Designing an antibody Fv against the toxin RelE3

This site on RelE3, a toxin from Gammaproteobacteria, posed a problem of mixed chemistry. Its helices and strands presented hydrophobic side chains among arginines and carboxylates, so a binder had to cover greasy surface while accommodating charged groups that are costly to pull out of water.

Target sequence: MATVVYSARALDHLEQAFAFLRRENPRAARESVVAIRSAATLLAAHPLAGRRLHGDIRELVISFGQTGYVALYRFVPARQEIRILAIRHQRELHYRP

Starting Fv: VH: QVQLVQSGAEVKKPGSSVKVSCKASGYDLYYYNMHWVRQAPGQGLEWIGYIIPALDKIEYNQKFKDKATITADESTNTAYMELSSLRSEDTAVYYCARINEDRNYWGQGTLVTVSS VL: DIQMTQSPSTLSASVGDRVTITCSASSSVDNLHWYQQKPGKAPKLLIYTASNRASGVPARFSGSGSGTEFTLTISSLQPDDFATYYCHQQSIYYSTFGQGTKVEVK

Predicted complex (target, then binder):
Amino acid sequence: MATVVYSARALDHLEQAFAFLRRENPRAARESVVAIRSAATLLAAHPLAGRRLHGDIRELVISFGQTGYVALYRFVPARQEIRILAIRHQRELHYRP
Amino acid sequence: QVQLVQSGAEVKKPGSSVKVSCKASGYDLYYYNMHWVRQAPGQGLEWIGYIIPALDKIEYNQKFKDKATITADESTNTAYMELSSLRSEDTAVYYCARINEDRNYWGQGTLVTVSS
Amino acid sequence: DIQMTQSPSTLSASVGDRVTITCSASSSVDNLHWYQQKPGKAPKLLIYTASNRASGVPARFSGSGSGTEFTLTISSLQPDDFATYYCHQQSIYYSTFGQGTKVEVK
């Protein structure tokens, strides 16, 4: 299984997102932690689960309730690492045509 | 208004252990990193490790992997670092710190003295 | 492990001098910070991410560099600037501090 690590930038994004969620909806902040841990477990077992964007950069949508995170990551096969590069909080993940 | 308050100075004998506390106020430590850093008398800063409770993530400097144990207690908003098998070279001031790219918050430091 | 080497270890200077402290990394680093520390006090952040001044830090402090070579410059040393300075890198895995540079009155 691969190891998940977070860049300093990704951790900063998470801190900002947690602060926002805690102010607006404390329950959602706790749900987002569960969702992130589940996503990390998923990526550890399935490094290529995210949608490929450019080169070796991938995107994973992490849903919790009506909202979620979008994580940008890279899989480094030689080190068996998933490097979370950036995280963005999305207000609404569901699309209506 | 973010404040980190550490436990008081300790005097310990070689071979014993010590647990240093770092109580956070003004924020919920569960969602943020907490680093531990030591400074021996007259020496520089040495990184020990960090914890991010929300992510269930703990990392150690290789040098301290068998020496230090970092934990956090969300119910008391307090981080801990335990040092085992103390030796005289473990005499140092130990700091907890929340480190962000543009903001840092440091505890006041805890002097741990190991002497026979 | 990324090793951080500061130069010089000790520097004697007078008020008004331009002071330059360098930090060399054993491999490329992305997040390099500079701290000031006075005796009996916790470190204080001066520069984050190589070149950005932290809030409340006087304009005489500046940082530069990238990759493996970084510099902290104090353009005109003031009495309050006699202290020890540390560079600090944060990688995905861990942090490393340089050994420190003590700036003393000449």

The structures and binding outcomes here were all predictions, with no experimental measurements behind them. Binder residues carry H: or L: for the heavy or light chain, and target residues have no prefix. Numbering runs sequentially along each chain and follows no antibody scheme. Each candidate was made from the best design so far, called the reference, and compared with it.

1. Tyrosine in place of H:Lys57 gave essentially no predicted change from the reference. The CDR-H2 lysine had hydrogen-bonded to the backbone of Val4, whereas the ring lay against Val5 and Tyr6. A polar contact was apparently traded for packing of similar worth, and the lysine stayed.

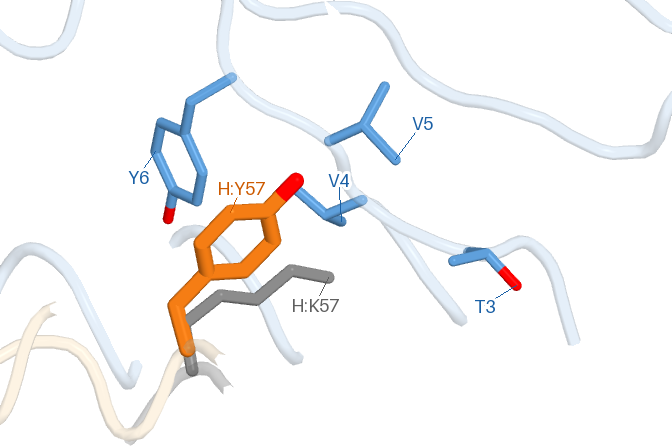
Tyrosine in place of H:Lys57 beside Val4, Val5 and Tyr6, with the old side chain gray, the new one orange and target residues blue. Throughout, dashed lines are the polar contacts of just the one model drawn; the text follows the consensus of the predictions, so the two can differ.

2. With glutamine in place of H:Asp56, modelled binding held steady. The CDR-H2 aspartate had only grazed Arg37, and the longer, neutral glutamine rested against it. Closer packing may have offset the loss of charge attraction. The substitution was not kept.

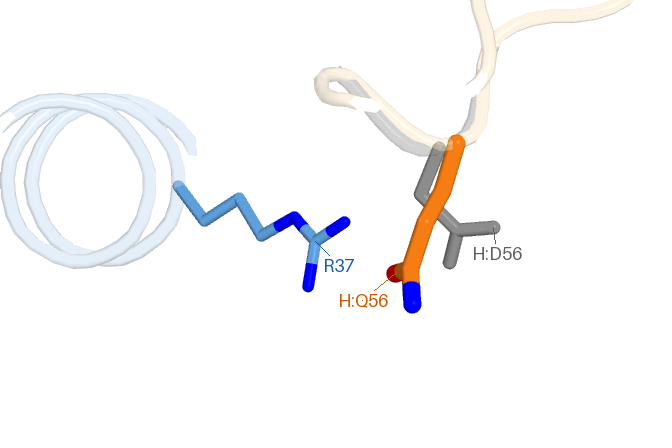
Glutamine in place of H:Asp56, with Arg37.

3. Arginine in place of H:Tyr32, with phenylalanine in place of H:Leu55, was predicted to destabilize the complex severely. In the reference, the CDR-H1 tyrosine lay against Glu15 and the CDR-H2 leucine against Tyr6 and Leu14. The candidate could not be placed reliably on the target, so there were no new contacts to show which substitution did the damage.

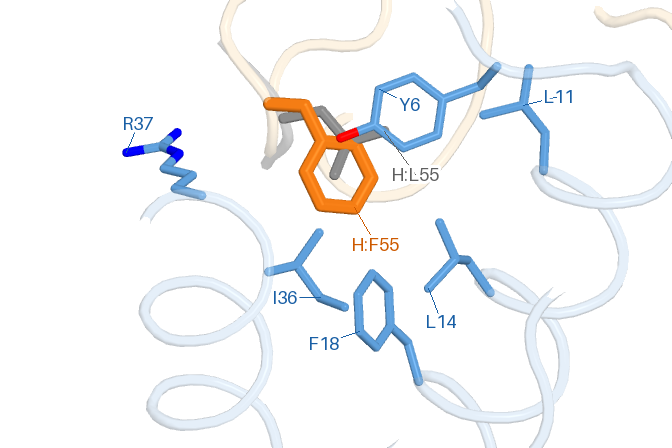
Phenylalanine in place of H:Leu55, with Tyr6, Leu11, Leu14 and Ile36.

4. Leucine in place of H:Tyr31, with valine in place of H:Leu55, was a predicted regression. The CDR-H1 tyrosine had spanned Phe18, Arg22, Ala29 and Val33. With both side chains smaller, the Fv adopted a different pose, putting H:Leu31 against Val70 and Arg88, and H:Val55 against Leu85. This suggested that one or both original residues helped set the binding orientation.

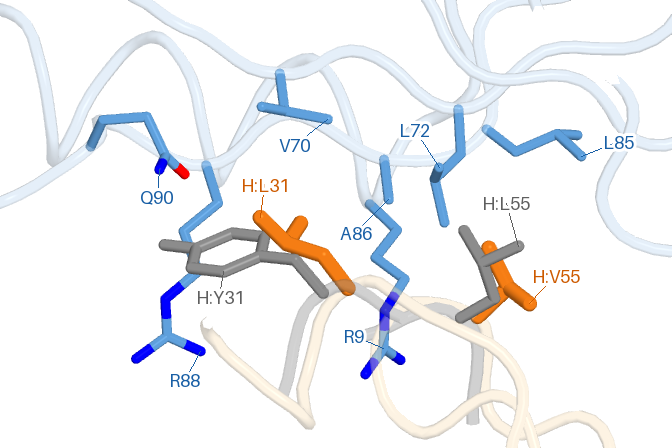
Leucine in place of H:Tyr31 and valine in place of H:Leu55 near Val70, Leu85 and Arg88, with the old binder laid onto the new pose.

5. With isoleucine in place of H:Glu101, predicted binding rose. The CDR-H3 glutamate had held its negative charge close to Asp12. Isoleucine packed against Ala8, Arg9 and Asp12, probably both relieving the repulsion and covering more of the helix. The gain came despite the loss of a hydrogen bond from H:Asn100 to Asp12, and this candidate became the reference.

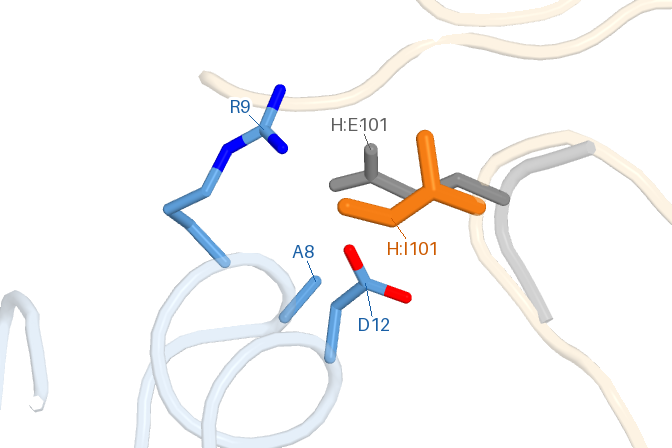
Isoleucine in place of H:Glu101, with Ala8, Arg9 and Asp12.

6. Histidine in place of H:Tyr30, with valine in place of H:Ile101, greatly destabilized the modelled complex. The CDR-H1 tyrosine had leaned on Arg30 and Val33, while histidine hardly reached Val33 or Arg37. Valine kept the Asp12 contact but lost Ala8 and Arg9, and the salt bridge from framework residue H:Glu74 to Arg30 also went. Both smaller side chains seemed to fall short, though their costs could not be separated.

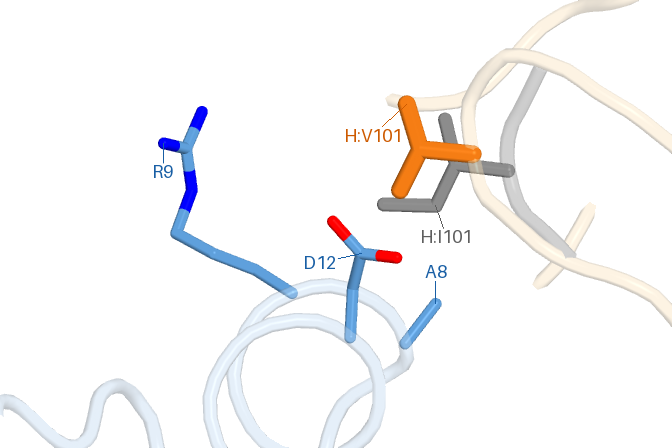
Valine in place of H:Ile101, with Ala8, Arg9 and Asp12.

7. Phenylalanine in place of H:Asn100, with glycine in place of L:Asn31, was a computed step back from the reference. The CDR-H3 asparagine had hydrogen-bonded to Glu15, and the ring merely pressed against that residue, plausibly depriving the carboxylate of a partner. In CDR-L1, glycine gave up a marginal contact with Ala8 and may also have loosened the loop.

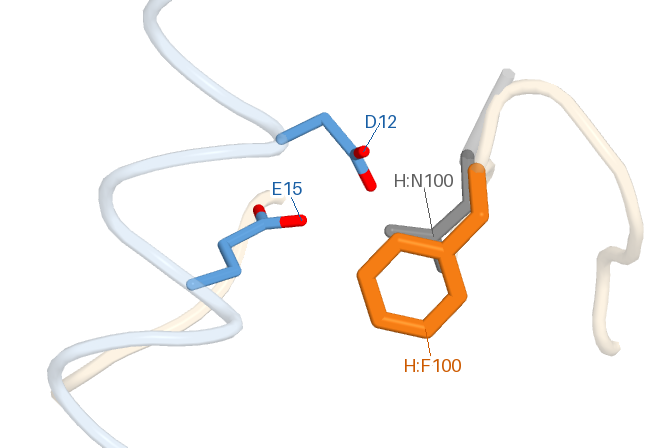
Phenylalanine in place of H:Asn100, with Asp12 and Glu15.

8. With phenylalanine in place of H:Tyr30 and aspartate in place of H:Tyr31, predicted binding dropped sharply. Between them, the tyrosines had covered Phe18, Arg22, Ala29, Arg30 and Val33, with H:Tyr31 also hydrogen-bonding to Arg30. No trustworthy pose emerged. Putting a small carboxylate on that partly hydrophobic patch looked like the harsher change, but the missing hydroxyl at H:30 could also have mattered.

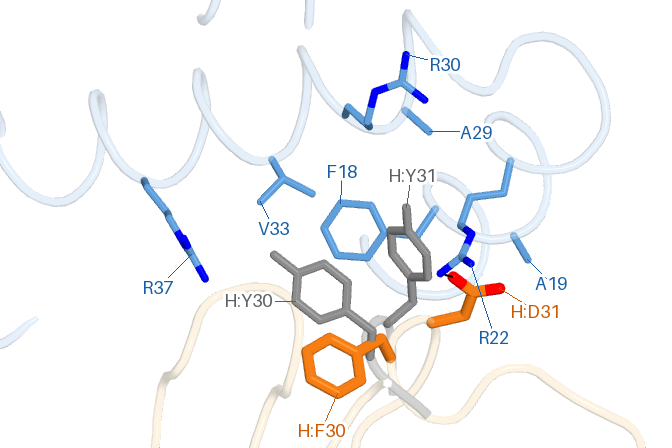
Aspartate in place of H:Tyr31 and phenylalanine in place of H:Tyr30, with Phe18, Arg22, Arg30, Val33 and Arg37.

9. Phenylalanine in place of L:Ile92, with asparagine in place of L:Tyr93, stabilized the predicted complex. In CDR-L3, phenylalanine retained the isoleucine's contacts with Val5, Ser7 and Arg83 and added Tyr6 and Leu85. Asparagine settled against Val5, giving up the tyrosine's hydrogen bonds to Arg79, Glu81 and Arg83. Broader coverage of the strands may have outweighed those bonds, although neither substitution was tested alone. Both were carried forward in the new reference.

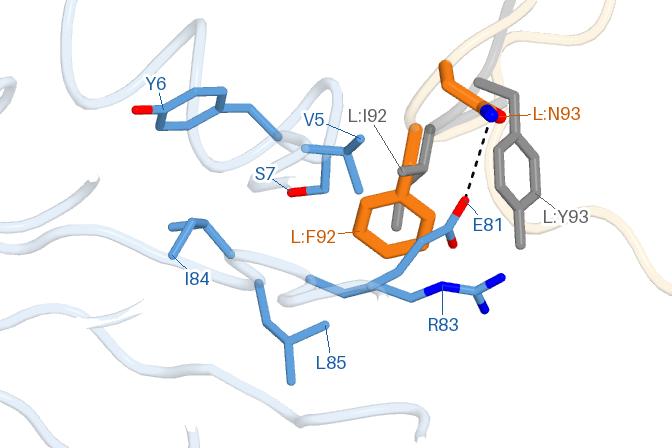
Phenylalanine in place of L:Ile92 and asparagine in place of L:Tyr93, with Val5, Tyr6, Glu81, Arg83 and Leu85.

10. Glutamate in place of H:Tyr32, with glutamine in place of L:Phe92, was a regression in the model. Glutamate still touched Glu15 but brought a like charge to it, and glutamine held only Val5 and Arg83 of the surface the ring had covered. New salt bridges from H:Arg98 to Glu15 and from H:Arg103 to Asp12 and Glu15 apparently could not compensate.

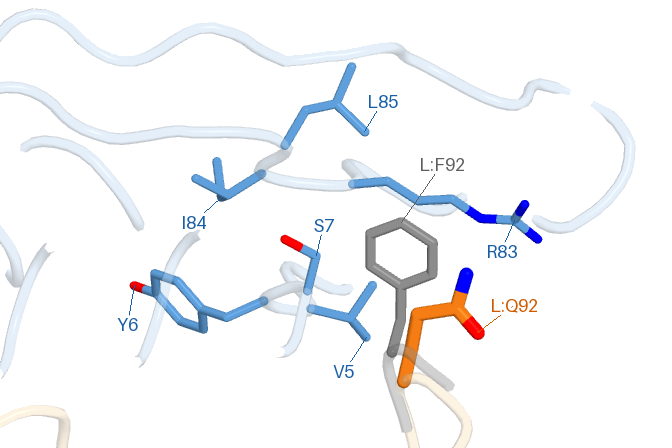
Glutamine in place of L:Phe92, with Val5, Tyr6, Ser7, Arg83 and Leu85.

11. With leucine in place of H:Pro53, computed binding stayed about level. This CDR-H2 position hydrogen-bonded to Arg37 through its backbone both before and after, which probably explained the tolerance. H:Tyr30 lost its own bond to Arg37 at no evident net cost, and the proline was retained.

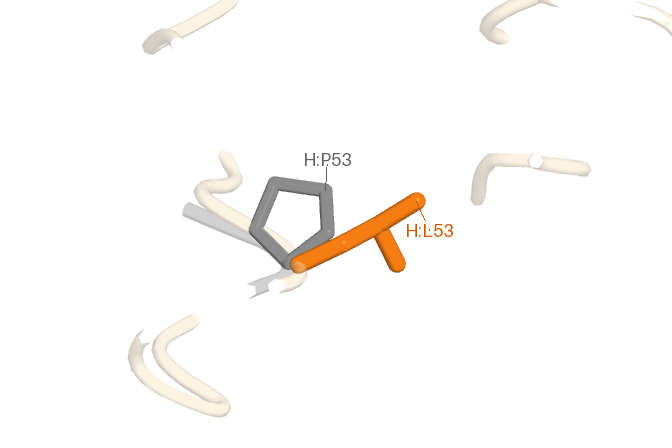
Leucine in place of H:Pro53, with no target residue close enough to be drawn.

12. Tryptophan in place of both H:Ile52 and H:Pro53 was predicted to destabilize the complex. H:Trp52 kept the isoleucine's contact with Leu11 and added Glu15, while the backbone bond from H:53 to Arg37 survived. The bond from H:Tyr30 to Arg37 went, but that had been tolerated in the previous candidate. The contacts did not explain the decline, though two bulky neighbours may have strained CDR-H2.

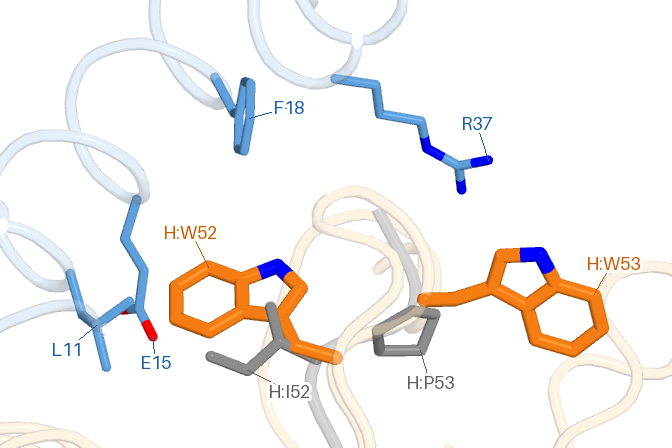
Tryptophan in place of both H:Ile52 and H:Pro53, with Leu11, Glu15, Phe18 and Arg37.

13. Aspartate in place of H:Leu55, with tryptophan in place of H:Ile101, was a large predicted regression. Leucine had nestled against Tyr6 and Leu14, and isoleucine against Ala8 and Asp12, but the candidate had no dependable pose. A charge on the hydrophobic patch and excess bulk in CDR-H3 were both plausible causes.

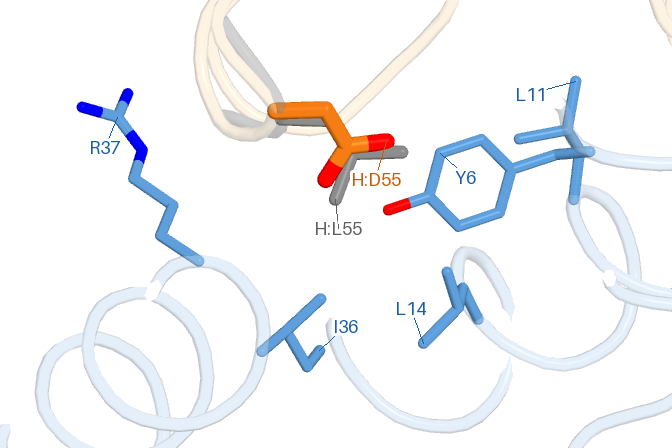
Aspartate in place of H:Leu55 near Tyr6, Leu11 and Leu14, with the candidate laid onto the earlier design's pose.

14. With serine in place of H:Leu55 and leucine in place of H:Ile101, modelled binding fell steeply. Serine lost Tyr6 and Leu14 and only brushed Arg37, whereas H:Leu101 preserved the contacts with Ala8 and Asp12. That pointed to lost hydrophobic packing at H:55, without isolating it. Salt bridges gained elsewhere, including one from H:Asp56 to Arg37, did not rescue the candidate.

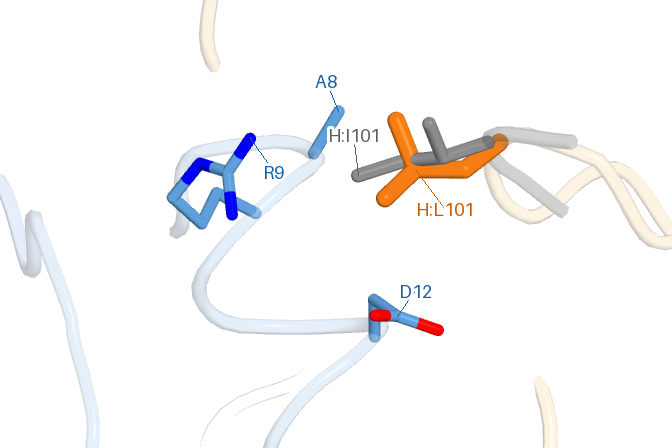
Leucine in place of H:Ile101, with Ala8, Arg9 and Asp12.

15. Glutamine in place of H:Asp56, with phenylalanine in place of L:Asn31, left the predicted stability of the complex about the same. Two glancing contacts became fuller ones, with glutamine against Arg37 and phenylalanine against Ala8 and Arg9. The extra contact brought no clear benefit, for reasons the structure did not reveal, and neither substitution was kept.

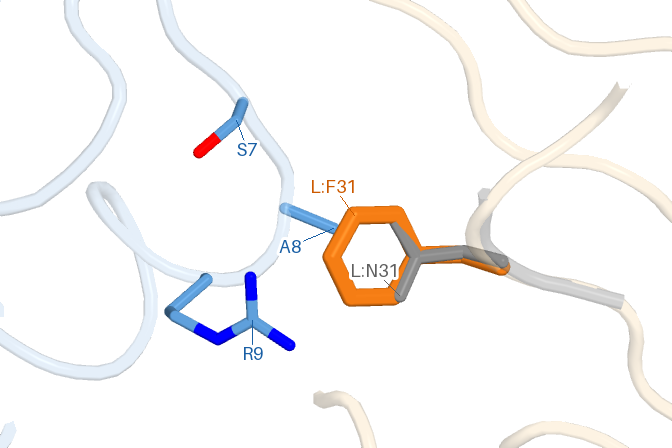
Phenylalanine in place of L:Asn31, with Ser7, Ala8 and Arg9.

16. Alanine in place of H:Asn33, with phenylalanine in place of H:Ile52, was a predicted improvement on the reference. Where isoleucine had met only Leu11, the ring spanned Leu11, Glu15 and Phe18. The CDR-H1 asparagine had hydrogen-bonded to Glu15, and alanine did so through its backbone. H:Tyr50 also closed onto Leu11, H:Ala54 onto Phe18 and H:Asp56 onto Arg37, while H:Tyr31 and H:Glu74 lost their polar links to Arg30. The smaller alanine may have made room for the ring, but the credit belonged to the pair, and both entered the reference.

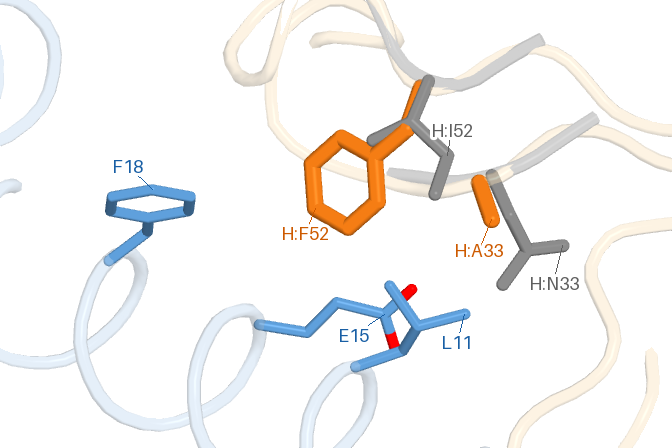
Phenylalanine in place of H:Ile52 and alanine in place of H:Asn33, with Leu11, Glu15 and Phe18.

17. With leucine in place of H:Asp28 and lysine in place of H:Leu55, computed binding dropped a long way. The CDR-H1 aspartate had only skimmed Arg22, whereas H:Leu55 had been seated on Tyr6 and Leu14. Charge in that hydrophobic spot was the likelier cause, but the pose was too uncertain to confirm it.

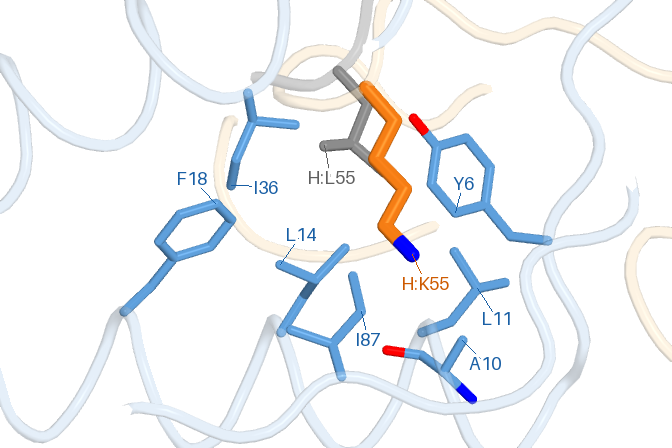
Lysine in place of H:Leu55 near Tyr6, Leu11, Leu14 and Ile36, with the candidate laid onto the earlier design's pose.

18. Tyrosine in place of H:Leu55 destabilized the modelled complex. The ring kept Leu14 but left Tyr6, reaching instead to Val33, Ile36 and Arg37. Despite some gains nearby, H:Phe52 lost Phe18, H:Tyr31 lost Arg22 and H:Tyr30 lost its bond to Arg37. As a lone substitution, this was the clearest evidence that leucine suited the position, probably because it fitted without displacing its neighbours.

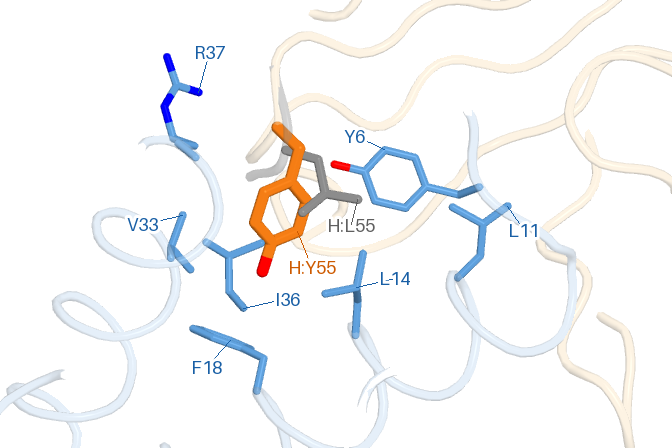
Tyrosine in place of H:Leu55, with Tyr6, Leu14, Val33, Ile36 and Arg37.

The best design overall was candidate 16, predicted to bind far better than the starting Fv. It carried H:Ala33, H:Phe52, H:Ile101, L:Phe92 and L:Asn93.

Final Fv: VH: QVQLVQSGAEVKKPGSSVKVSCKASGYDLYYYAMHWVRQAPGQGLEWIGYIFPALDKIEYNQKFKDKATITADESTNTAYMELSSLRSEDTAVYYCARINIDRNYWGQGTLVTVSS VL: DIQMTQSPSTLSASVGDRVTITCSASSSVDNLHWYQQKPGKAPKLLIYTASNRASGVPARFSGSGSGTEFTLTISSLQPDDFATYYCHQQSFNYSTFGQGTKVEVK

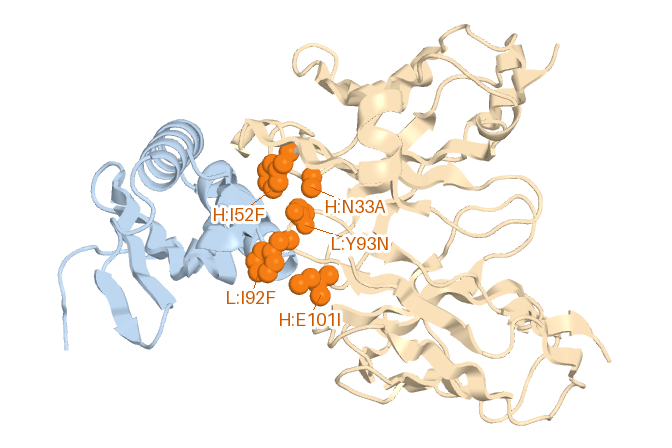
The whole final complex, with the target pale blue, the binder pale orange and the side chains that differ from the start shown as orange spheres.

Against RelE3, the predictions favored well-sized hydrophobic side chains at four positions. These were leucine at H:55 against Tyr6 and Leu14, isoleucine at H:101 beside Arg9 and Asp12, phenylalanine at H:52 across Leu11, Glu15 and Phe18, and phenylalanine at L:92 over the strands. The two phenylalanines were favored together with alanine at H:33 and asparagine at L:93, respectively. The predictions also favored keeping the tyrosines at H:30 to H:32 and a hydrogen-bonding partner for Glu15 at H:100, although that evidence came from paired substitutions. H:53, H:56 and H:57 each tolerated the single substitution tried there.

They disfavored carboxylates near Asp12 or Glu15, paired tryptophans in CDR-H2, and every candidate that replaced H:Leu55, whether with something smaller, larger or charged. Extra contacts or salt bridges alone were no assurance of better predicted binding, particularly when the existing hydrophobic packing was disturbed.